The target is a histidine kinase from Hyphomicrobiales, possibly a single domain of it. The site is mostly helical and mixes hydrophobic side chains with charged and polar ones.

Target sequence: METLKSKPEESKAQQELGDETFMSAADLRNYMTEMQMAKATKSVEGMDRAEKARQDLVKRLAEPIDLTPERLKEILQPLKSKLRAAAERGQTELMVMRFPNALCTDHGRAINNSDQAWPETLTGRPRQAYELWRDQLRSAGFRLSAIIIEWPGGLPGDVGFFLKWGDTKK

Starting nanobody (VHH) binder: QLQLVESGGGLVQAGGSMRLSCAASGSSDIYSAGWHRQAPGKQRELVAAILVDGTIYDDSVKGRFTISRDNTKNTVYLQMNSLKVEDTAVYYCARRNLLTRRPDYWGQGTQVTVSS

The predicted pose of the binder on its target:
């Protein structure tokens, strides 16, 4: 089985199949690359490519995925590995999703203001990720934080979801 | 709030069959769950679990009991065949956390009595 795929082909195929379809990791990486290129070149063409990449990511994440047990297995196995590795390094949190604030109905204002109603602003797959945590993971002591993680031009940008498992003051 | 309600228990003759149901009420779906049982004077023990990545059975029930899940009804089942007197116990349903795989919500239990 393992030998049916050469190292390079298996790595690429495994990367595509395990690109975390729910989180759209490949689309996110492309968006982040185009955004950084646009900053570096300060060109209209670069800004257009970055905006298209953002719109593509938003479009992908706006569509919910059916969370069958098979899909949950695909989501949870890499998450478990990343959580274990982070904990072994002494970390108490992990960013588990990053998405443009266009996926919030208020473009991230509630998150930016630490408004307790911020989950109500979520749409698409970000909403699904929040509900998965609320309904399935919170009971084991995992916490979820939403934070604005980029400030283009001084304005709130992308949102990051962080799972936290360390001790808190309370 | 998630509540788990077991049903289907009762009295059955040895060699008979019985199907237990565990229905979840509330907003949470059941993806991983298990059945435990507690006979008088004994500790509660795992009977069977269904996880997103497989199933687990206690050796004493393998080949006789089958755990299954119906996601459209948010219900987990335990089909018990070839019942023995030693299967007599209170059977508890438990939801299992998706990451830790440990029970995080329990039902109140349903009695299964197997007569000789």
């Amino acid at each position: 089985m393992e030998t049916l795929k050469s190292k390079p082909e298996e790595s690429k195929a495994q990367q595509e199949l395990g690109d975390e379809t729910f989180m759209s990791a490949a689309d996110l990486r492309n968006y982040m690359t185009e955004m950084q290129m646009a900053k570096a070149t300060k060109s209209v063409e670069g800004m257009d490519r970055a905006e298209k990449a953002r719109q593509d990511l938003v479009k992908r994440l706006a569509e919910p995925i059916d969370l069958t047990p098979e899909r949950l297995k695909e989501i949870l196995q890499p998450l478990k590995s990343k959580l274990r590795a982070a904990a072994e390094r002494g970390q108490t949190e992990l960013m588990v999703m990053r998405f443009p604030n266009a996926l919030c109905t208020d473009h991230g204002r509630a998150i930016n203001n630490s408004d307790q109603a911020w989950p109500e602003t979520l749409t698409g797959r970000p909403r699904q990720a929040y509900e998965l945590w609320r309904d399935q993971l919170r009971s084991a002591g995992f916490r979820l934080s939403a934070i604005i993680i980029e400030w283009p031009g001084g304005l709130p940008g992308d949102v990051g979801f962080f799972l936290k498992w360390g001790d808190t003051k309370k | 709030q998630l509540q788990l309600v077991e049903s289907g228990g009762g009295l059955v003759q040895a060699g008979g069959s019985m199907r237990l149901s565990c229905a979840a009420s509330g907003s949470s779906d059941i993806y991983s769950a298990g059945w435990h049982r507690q006979a008088p004077g004994k500790q509660r023990e795992l009977v069977a679990a269904i996880l997103v990545d497989g199933t687990i059975y206690d050796d004493s029930v393998k080949g006789r009991f089958t755990i299954s899940r119906d996601n459209t009804k948010n219900t987990v089942y335990l089909q018990m065949n070839s019942l023995k007197v030693e299967d007599t116990a209170v059977y508890y349903c438990a939801r299992r956390n998706l990451l830790t795989r440990r029970p995080d919500y329990w039902g109140q239990g349903t009695q299964v009595t197997v007569s000789s």

All structures and effects described here come from computation, not from experiment. Numbering is sequential along each chain and follows no antibody scheme. Target residues are labelled as such, and all others are the binder's. Each design is built on and compared with the reference, the best design so far, which is initially the starting sequence.

## Design 1: positions 31 and 95

What does Y31M + R95L do? It is predicted to bind far worse. In the reference, Y31 in CDR1 rests against target L72 and Q136, while R95 in CDR3 hydrogen-bonds to target S139 and the backbone of target D135. Leucine's side chain cannot make those bonds, and methionine lacks tyrosine's flat ring. Either loss could matter, but the variant cannot be placed reliably on the target.

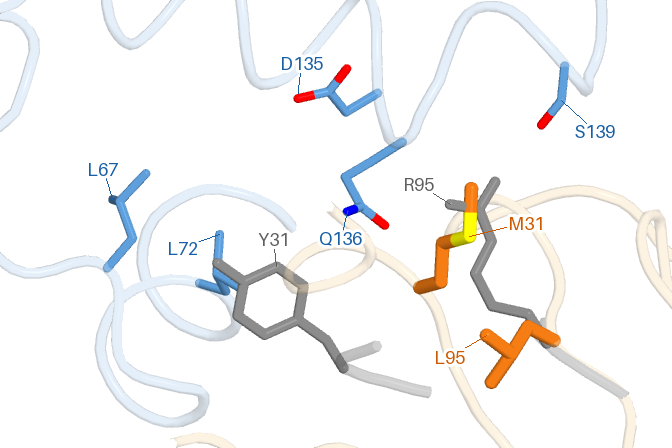
Y31M + R95L laid onto the reference pose near target L67, L72, D135, Q136 and S139, with old side chains gray, new ones orange and target residues blue. Here and below, any dashes link polar atoms that lie close in one sampled model; the discussion ignores those that don't recur across predictions.

## Design 2: positions 29 and 96

How does D29R + R96L fare? It is expected to enhance affinity. In CDR1, position 29 keeps its backbone hydrogen bond to target Q136, and arginine adds a salt bridge to target D66 and a hydrogen bond to the backbone of target L67. Y31 also gains contact with target P69. Position 96 in CDR3 has no steady contact before or after, so D29R seems the likelier contributor, though it is not tested alone. Both changes enter the reference.

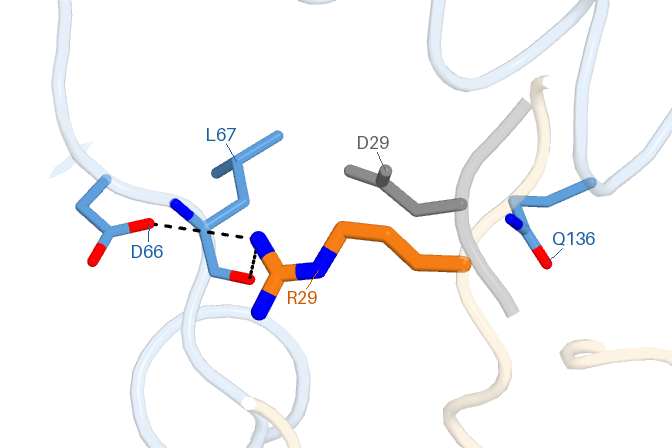
D29R with target D66, L67 and Q136.

## Design 3: positions 53 and 95

What follows from D53W + R95H? The predicted effect is negative. Tryptophan in CDR2 extends the contact with target K73 to target L76 and K80. Histidine keeps the hydrogen bond that R95 now makes to target Q136, but loses those to target D135 and S139. The added packing may not make up for the shorter reach at 95.

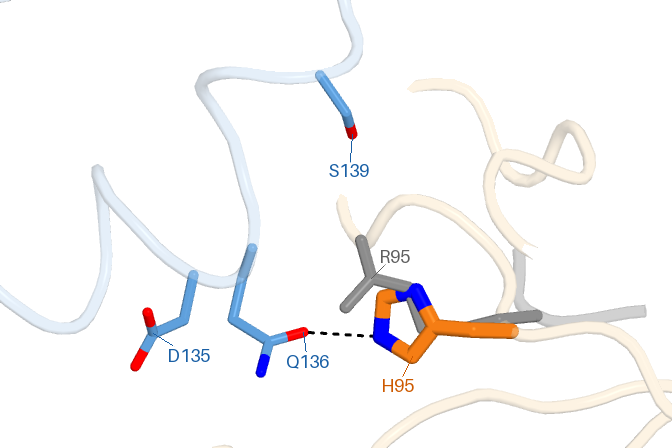
R95H with target D135, Q136 and S139.

## Design 4: positions 49 and 104

What about A49I + D104Y? This pair is expected to reduce affinity sharply. Neither residue at 49, in CDR2, steadily touches the target. In CDR3, tyrosine still lies against target S139, but trades aspartate's hydrogen bond to it for bonds to target Q136 and the target D135 backbone. The binder shifts, and R29 and Y31 lose their hold on target Q136, which suggests that the added bulk fits poorly.

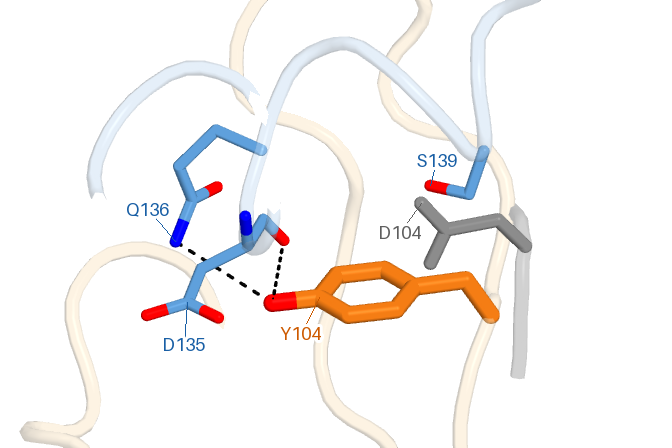
D104Y with target D135, Q136 and S139.

## Design 5: positions 102 and 104

How does R102Y + D104Q, both in CDR3, compare? It is predicted to bind worse. Position 102 stays without a steady partner. Glutamine keeps the hydrogen bond to target S139 but no longer packs against it, and R95 loses its bond to target Q136. A short, charged aspartate may suit this spot better.

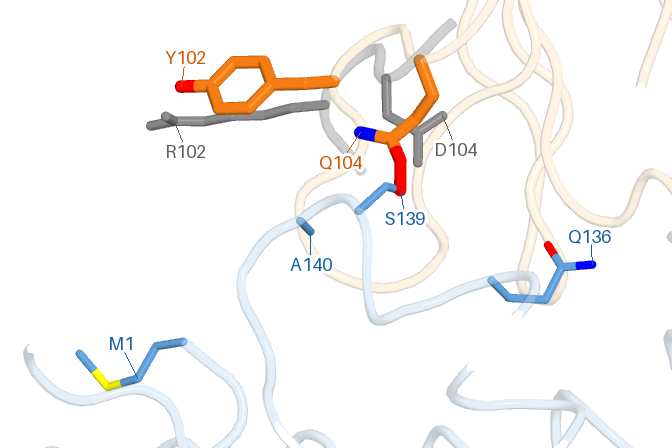
R102Y + D104Q with target M1, Q136, S139 and A140.

## Design 6: positions 95 and 101

What happens with R95N + R101T? It is predicted to diminish binding. Threonine in CDR3 removes a positive charge close to target K80, which should ease repulsion. However, asparagine at 95 bonds only to target Q136, and Y31 loses its contacts with target L67 and P69. These losses plausibly outweigh the relief.

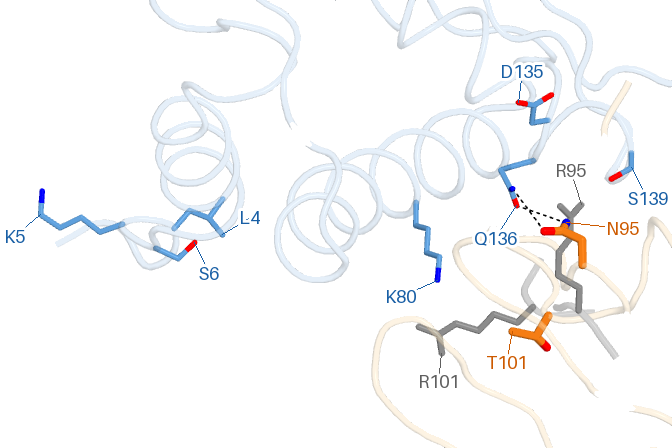
R95N + R101T with target residues including K80, D135, Q136 and S139.

## Design 7: position 102

Does R102P alone make a difference? Its predicted effect is negative. Neither residue steadily contacts the target, so contacts do not explain this. Proline restricts the backbone and may disturb the shape of CDR3.

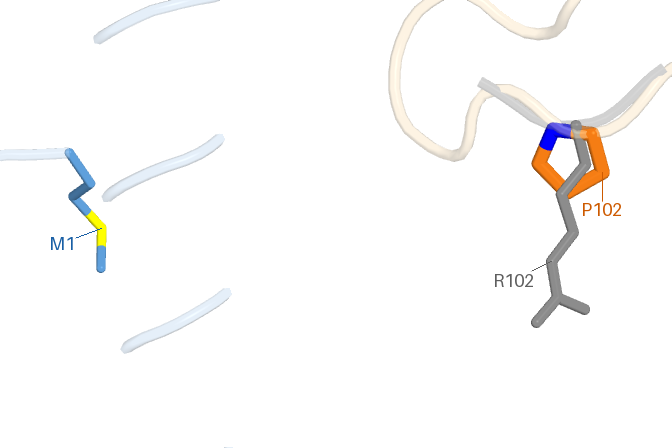
R102P with target M1.

## Design 8: position 28

What does S28R bring to CDR1? Predicted binding is about the same, and the reference stays. Serine only grazes target D135 and Q136, whereas arginine packs against target D135 and forms a salt bridge with it. It also approaches target R138, so attraction and repulsion may cancel.

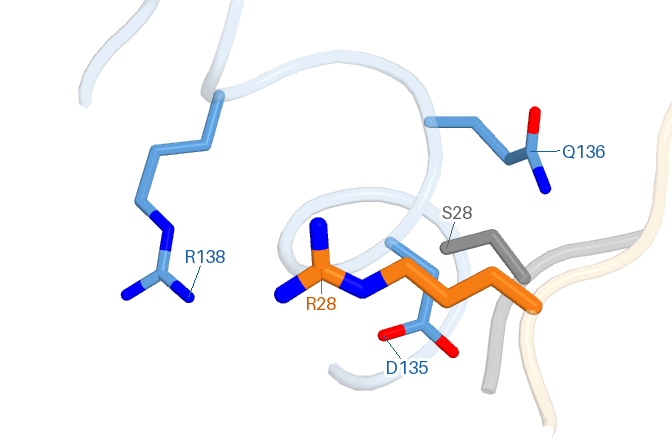
S28R with target D135, Q136 and R138.

## Design 9: positions 95 and 98

Where does R95Q + L98T lead? It is expected to reduce affinity. Glutamine loses all of arginine's hydrogen bonds to the target. At 98 in CDR3, threonine still touches target L76 but replaces leucine's packing against target Q136 with a hydrogen bond. The binder shifts, costing R29 and D104 contacts too, and either change could be responsible.

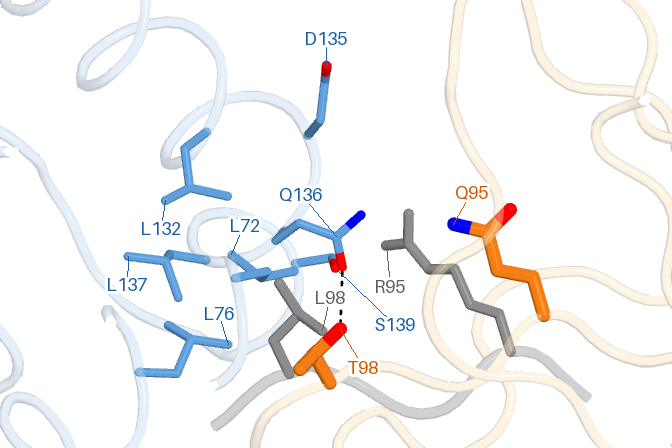
R95Q + L98T with target residues including L76, D135, Q136 and S139.

## Design 10: positions 99 and 102

What is the effect of L99N + R102K? It is predicted to bind far worse, and no reliable arrangement of the complex emerges. In the reference, L99 in CDR3 sits among target L79, L83, L137 and F142. Polar asparagine is a poor match for this hydrophobic patch, making it a likelier cause than the conservative change at 102.

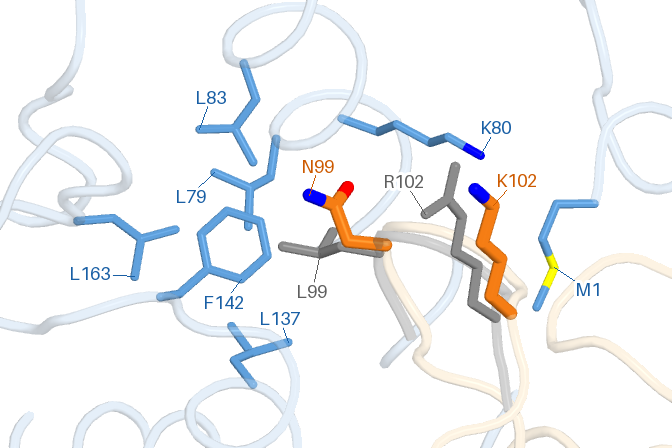
L99N + R102K laid onto the reference pose, with target residues including L79, L83, L137 and F142.

## Design 11: positions 100 and 104

How does T100M + D104N turn out? The predicted effect is strongly negative. In the reference, T100 in CDR3 brushes target A140 and F142, while D104 bonds to target S139. Methionine adds bulk and asparagine removes a charge, but the modelled complex is too uncertain to show which matters.

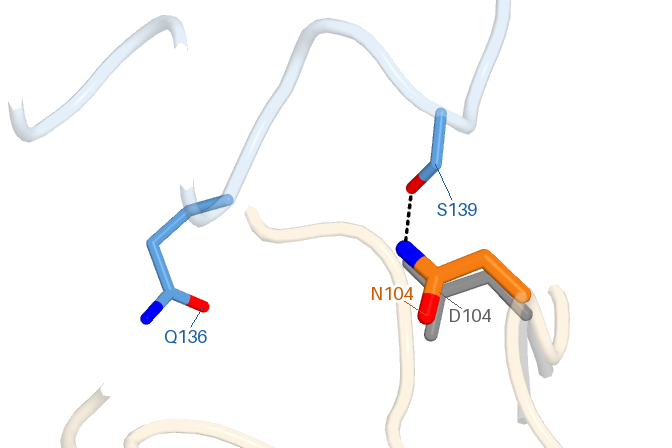
D104N with target Q136 and S139.

## Design 12: positions 101 and 102

What comes of R101I + R102V? Expected affinity is essentially unchanged, so neither change is kept. The positive charge near target K80 disappears and N97 gains a bond to the target L137 backbone, but neither new side chain finds a steady partner. Removing the repulsion is apparently not enough in this pairing.

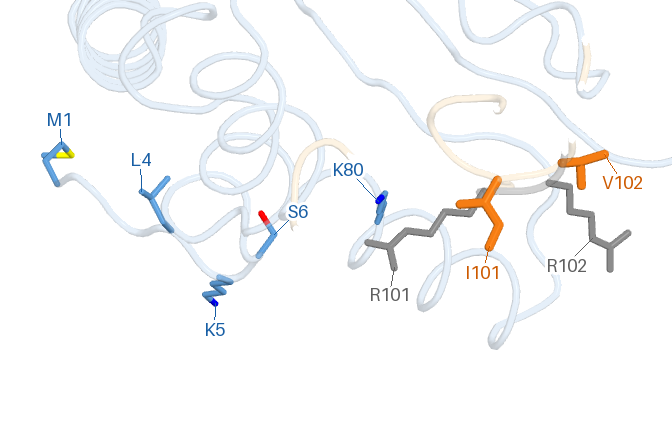
R101I + R102V with target M1, L4, K5, S6 and K80.

## Design 13: position 99

How does the interface respond to L99F? The change is predicted to diminish binding. Phenylalanine keeps leucine's contacts and adds target L76 and K80, while R95 loses its bond to target Q136. The larger ring may fit less comfortably even though it touches more residues.

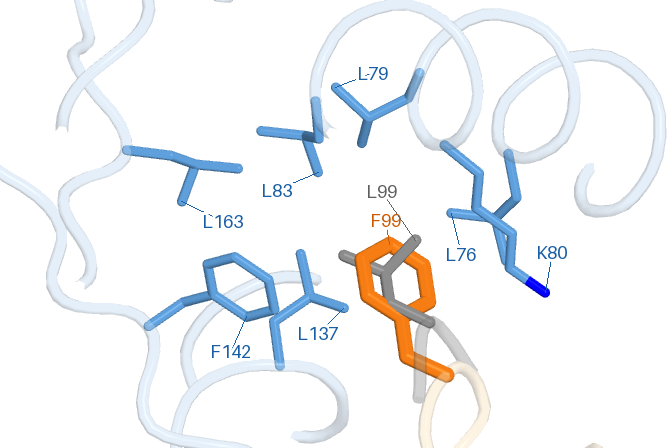
L99F with target L76, L79, K80, L83, L137, F142 and L163.

## Design 14: position 101

What does the charge reversal R101D do? It is predicted to boost binding. Where arginine places a like charge beside target K80, aspartate forms a salt bridge. This attraction appears to outweigh the loss of Y31's contacts with target L67 and P69 and of R95's bond to target Q136. R101D joins the reference.

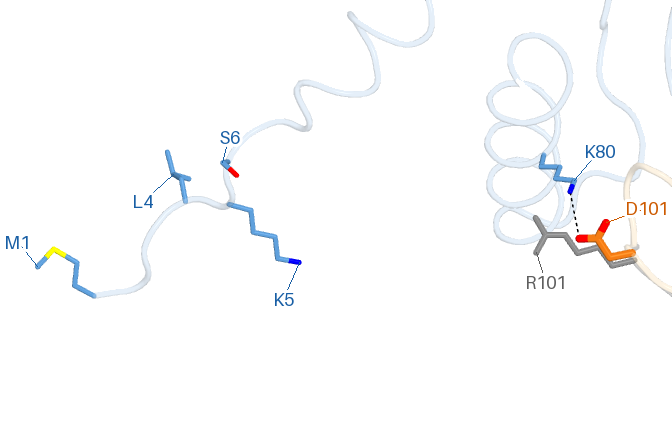
R101D with target M1, L4, K5, S6 and K80.

## Design 15: positions 53 and 101

And D53E + D101N? The predicted effect is neutral, and the reference stays. Asparagine gives up the salt bridge to target K80, while position 53 switches from packing against target K73 to bridging with target K80. One acid may be standing in for the other.

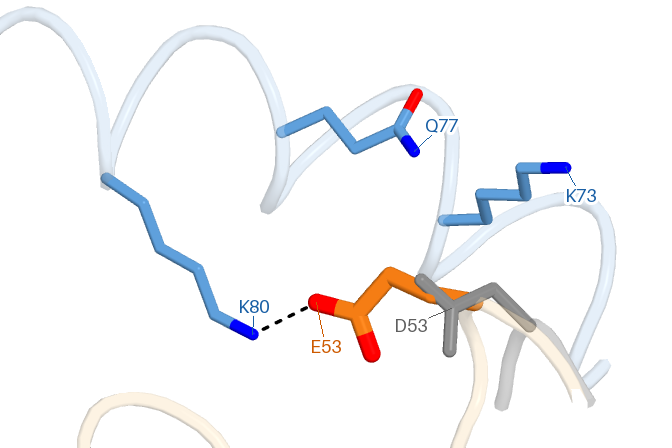
D53E with target K73, Q77 and K80.

## Design 16: positions 28 and 32

What results from S28L + S32N in CDR1? The design is predicted to bind better. Leucine packs against target D135, which serine hardly reaches, without bringing a charge near target R138. Position 32 has no steady contact either way. Elsewhere, V52 meets target P69, D53 forms a salt bridge with target K80, and N97 replaces R95 in bonding to target S139. The credit cannot be divided, and both changes are carried forward.

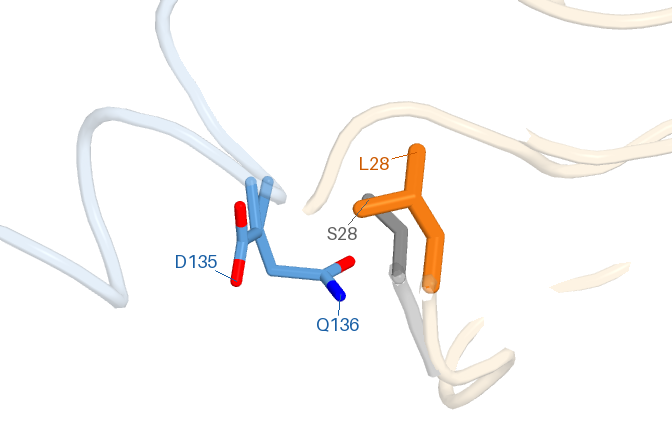
S28L with target D135 and Q136.

## Design 17: position 97

What does N97H do in CDR3? It is expected to reduce affinity greatly. Asparagine bonds to target S139 and the backbones of target Q136 and L137, and rests on target A140. Histidine makes only a bond to the target A140 backbone, and V52 and D53 lose contacts as well. The ring probably cannot reproduce the compact amide's bonding geometry.

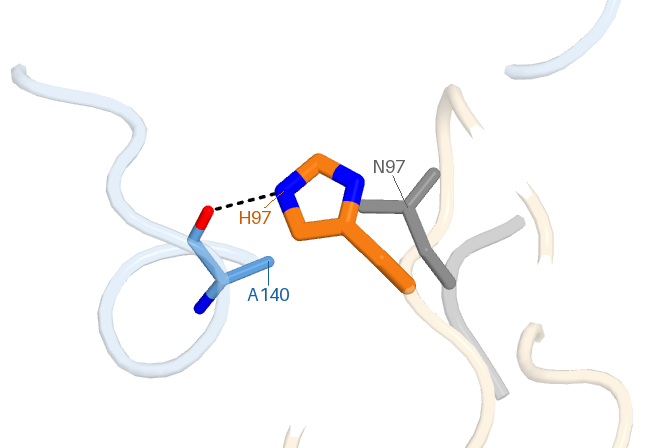
N97H with target A140, the old binder laid onto the new pose.

## What the target wants

The best overall is design 16, which carries S28L + D29R + S32N + R96L + R101D. It is predicted to bind far better than the start, with a confidently modelled interface.

Final sequence: QLQLVESGGGLVQAGGSMRLSCAASGSLRIYNAGWHRQAPGKQRELVAAILVDGTIYDDSVKGRFTISRDNTKNTVYLQMNSLKVEDTAVYYCARLNLLTDRPDYWGQGTQVTVSS

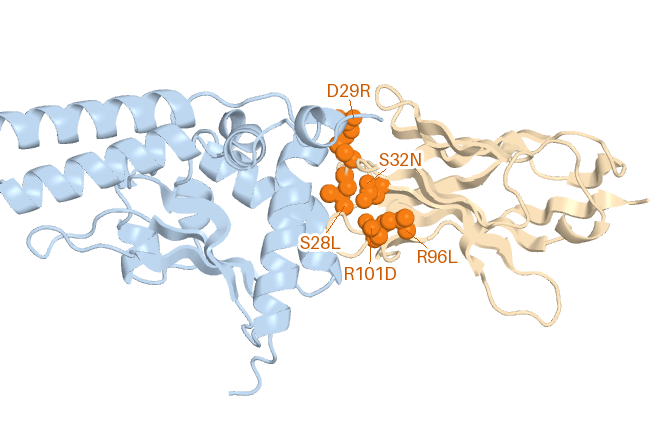
The final complex, with the target pale blue, the binder pale orange and side chains that differ from the start as orange spheres.

The predictions favor an interface carried by CDR3. Leucine at 99 suits the hydrophobic patch of target L79, L83, L137 and F142, with L98 against target L76. Asparagine at 97, arginine at 95 and aspartate at 104 hydrogen-bond along the target stretch from D135 to S139, although the evidence for 95, 98 and 104 comes only from paired changes. Target K80 favors a nearby acid, supplied by D101 and D53.

Around this core, the favored design has L28, Y31 and V52 for packing. It also has R29, though the salt bridge to target D66 is absent from the final model. The predictions argue against a positive charge at 101, histidine at 97, proline at 102, a polar or aromatic residue at 99, a shorter side chain at 95 and replacing the aspartate at 104.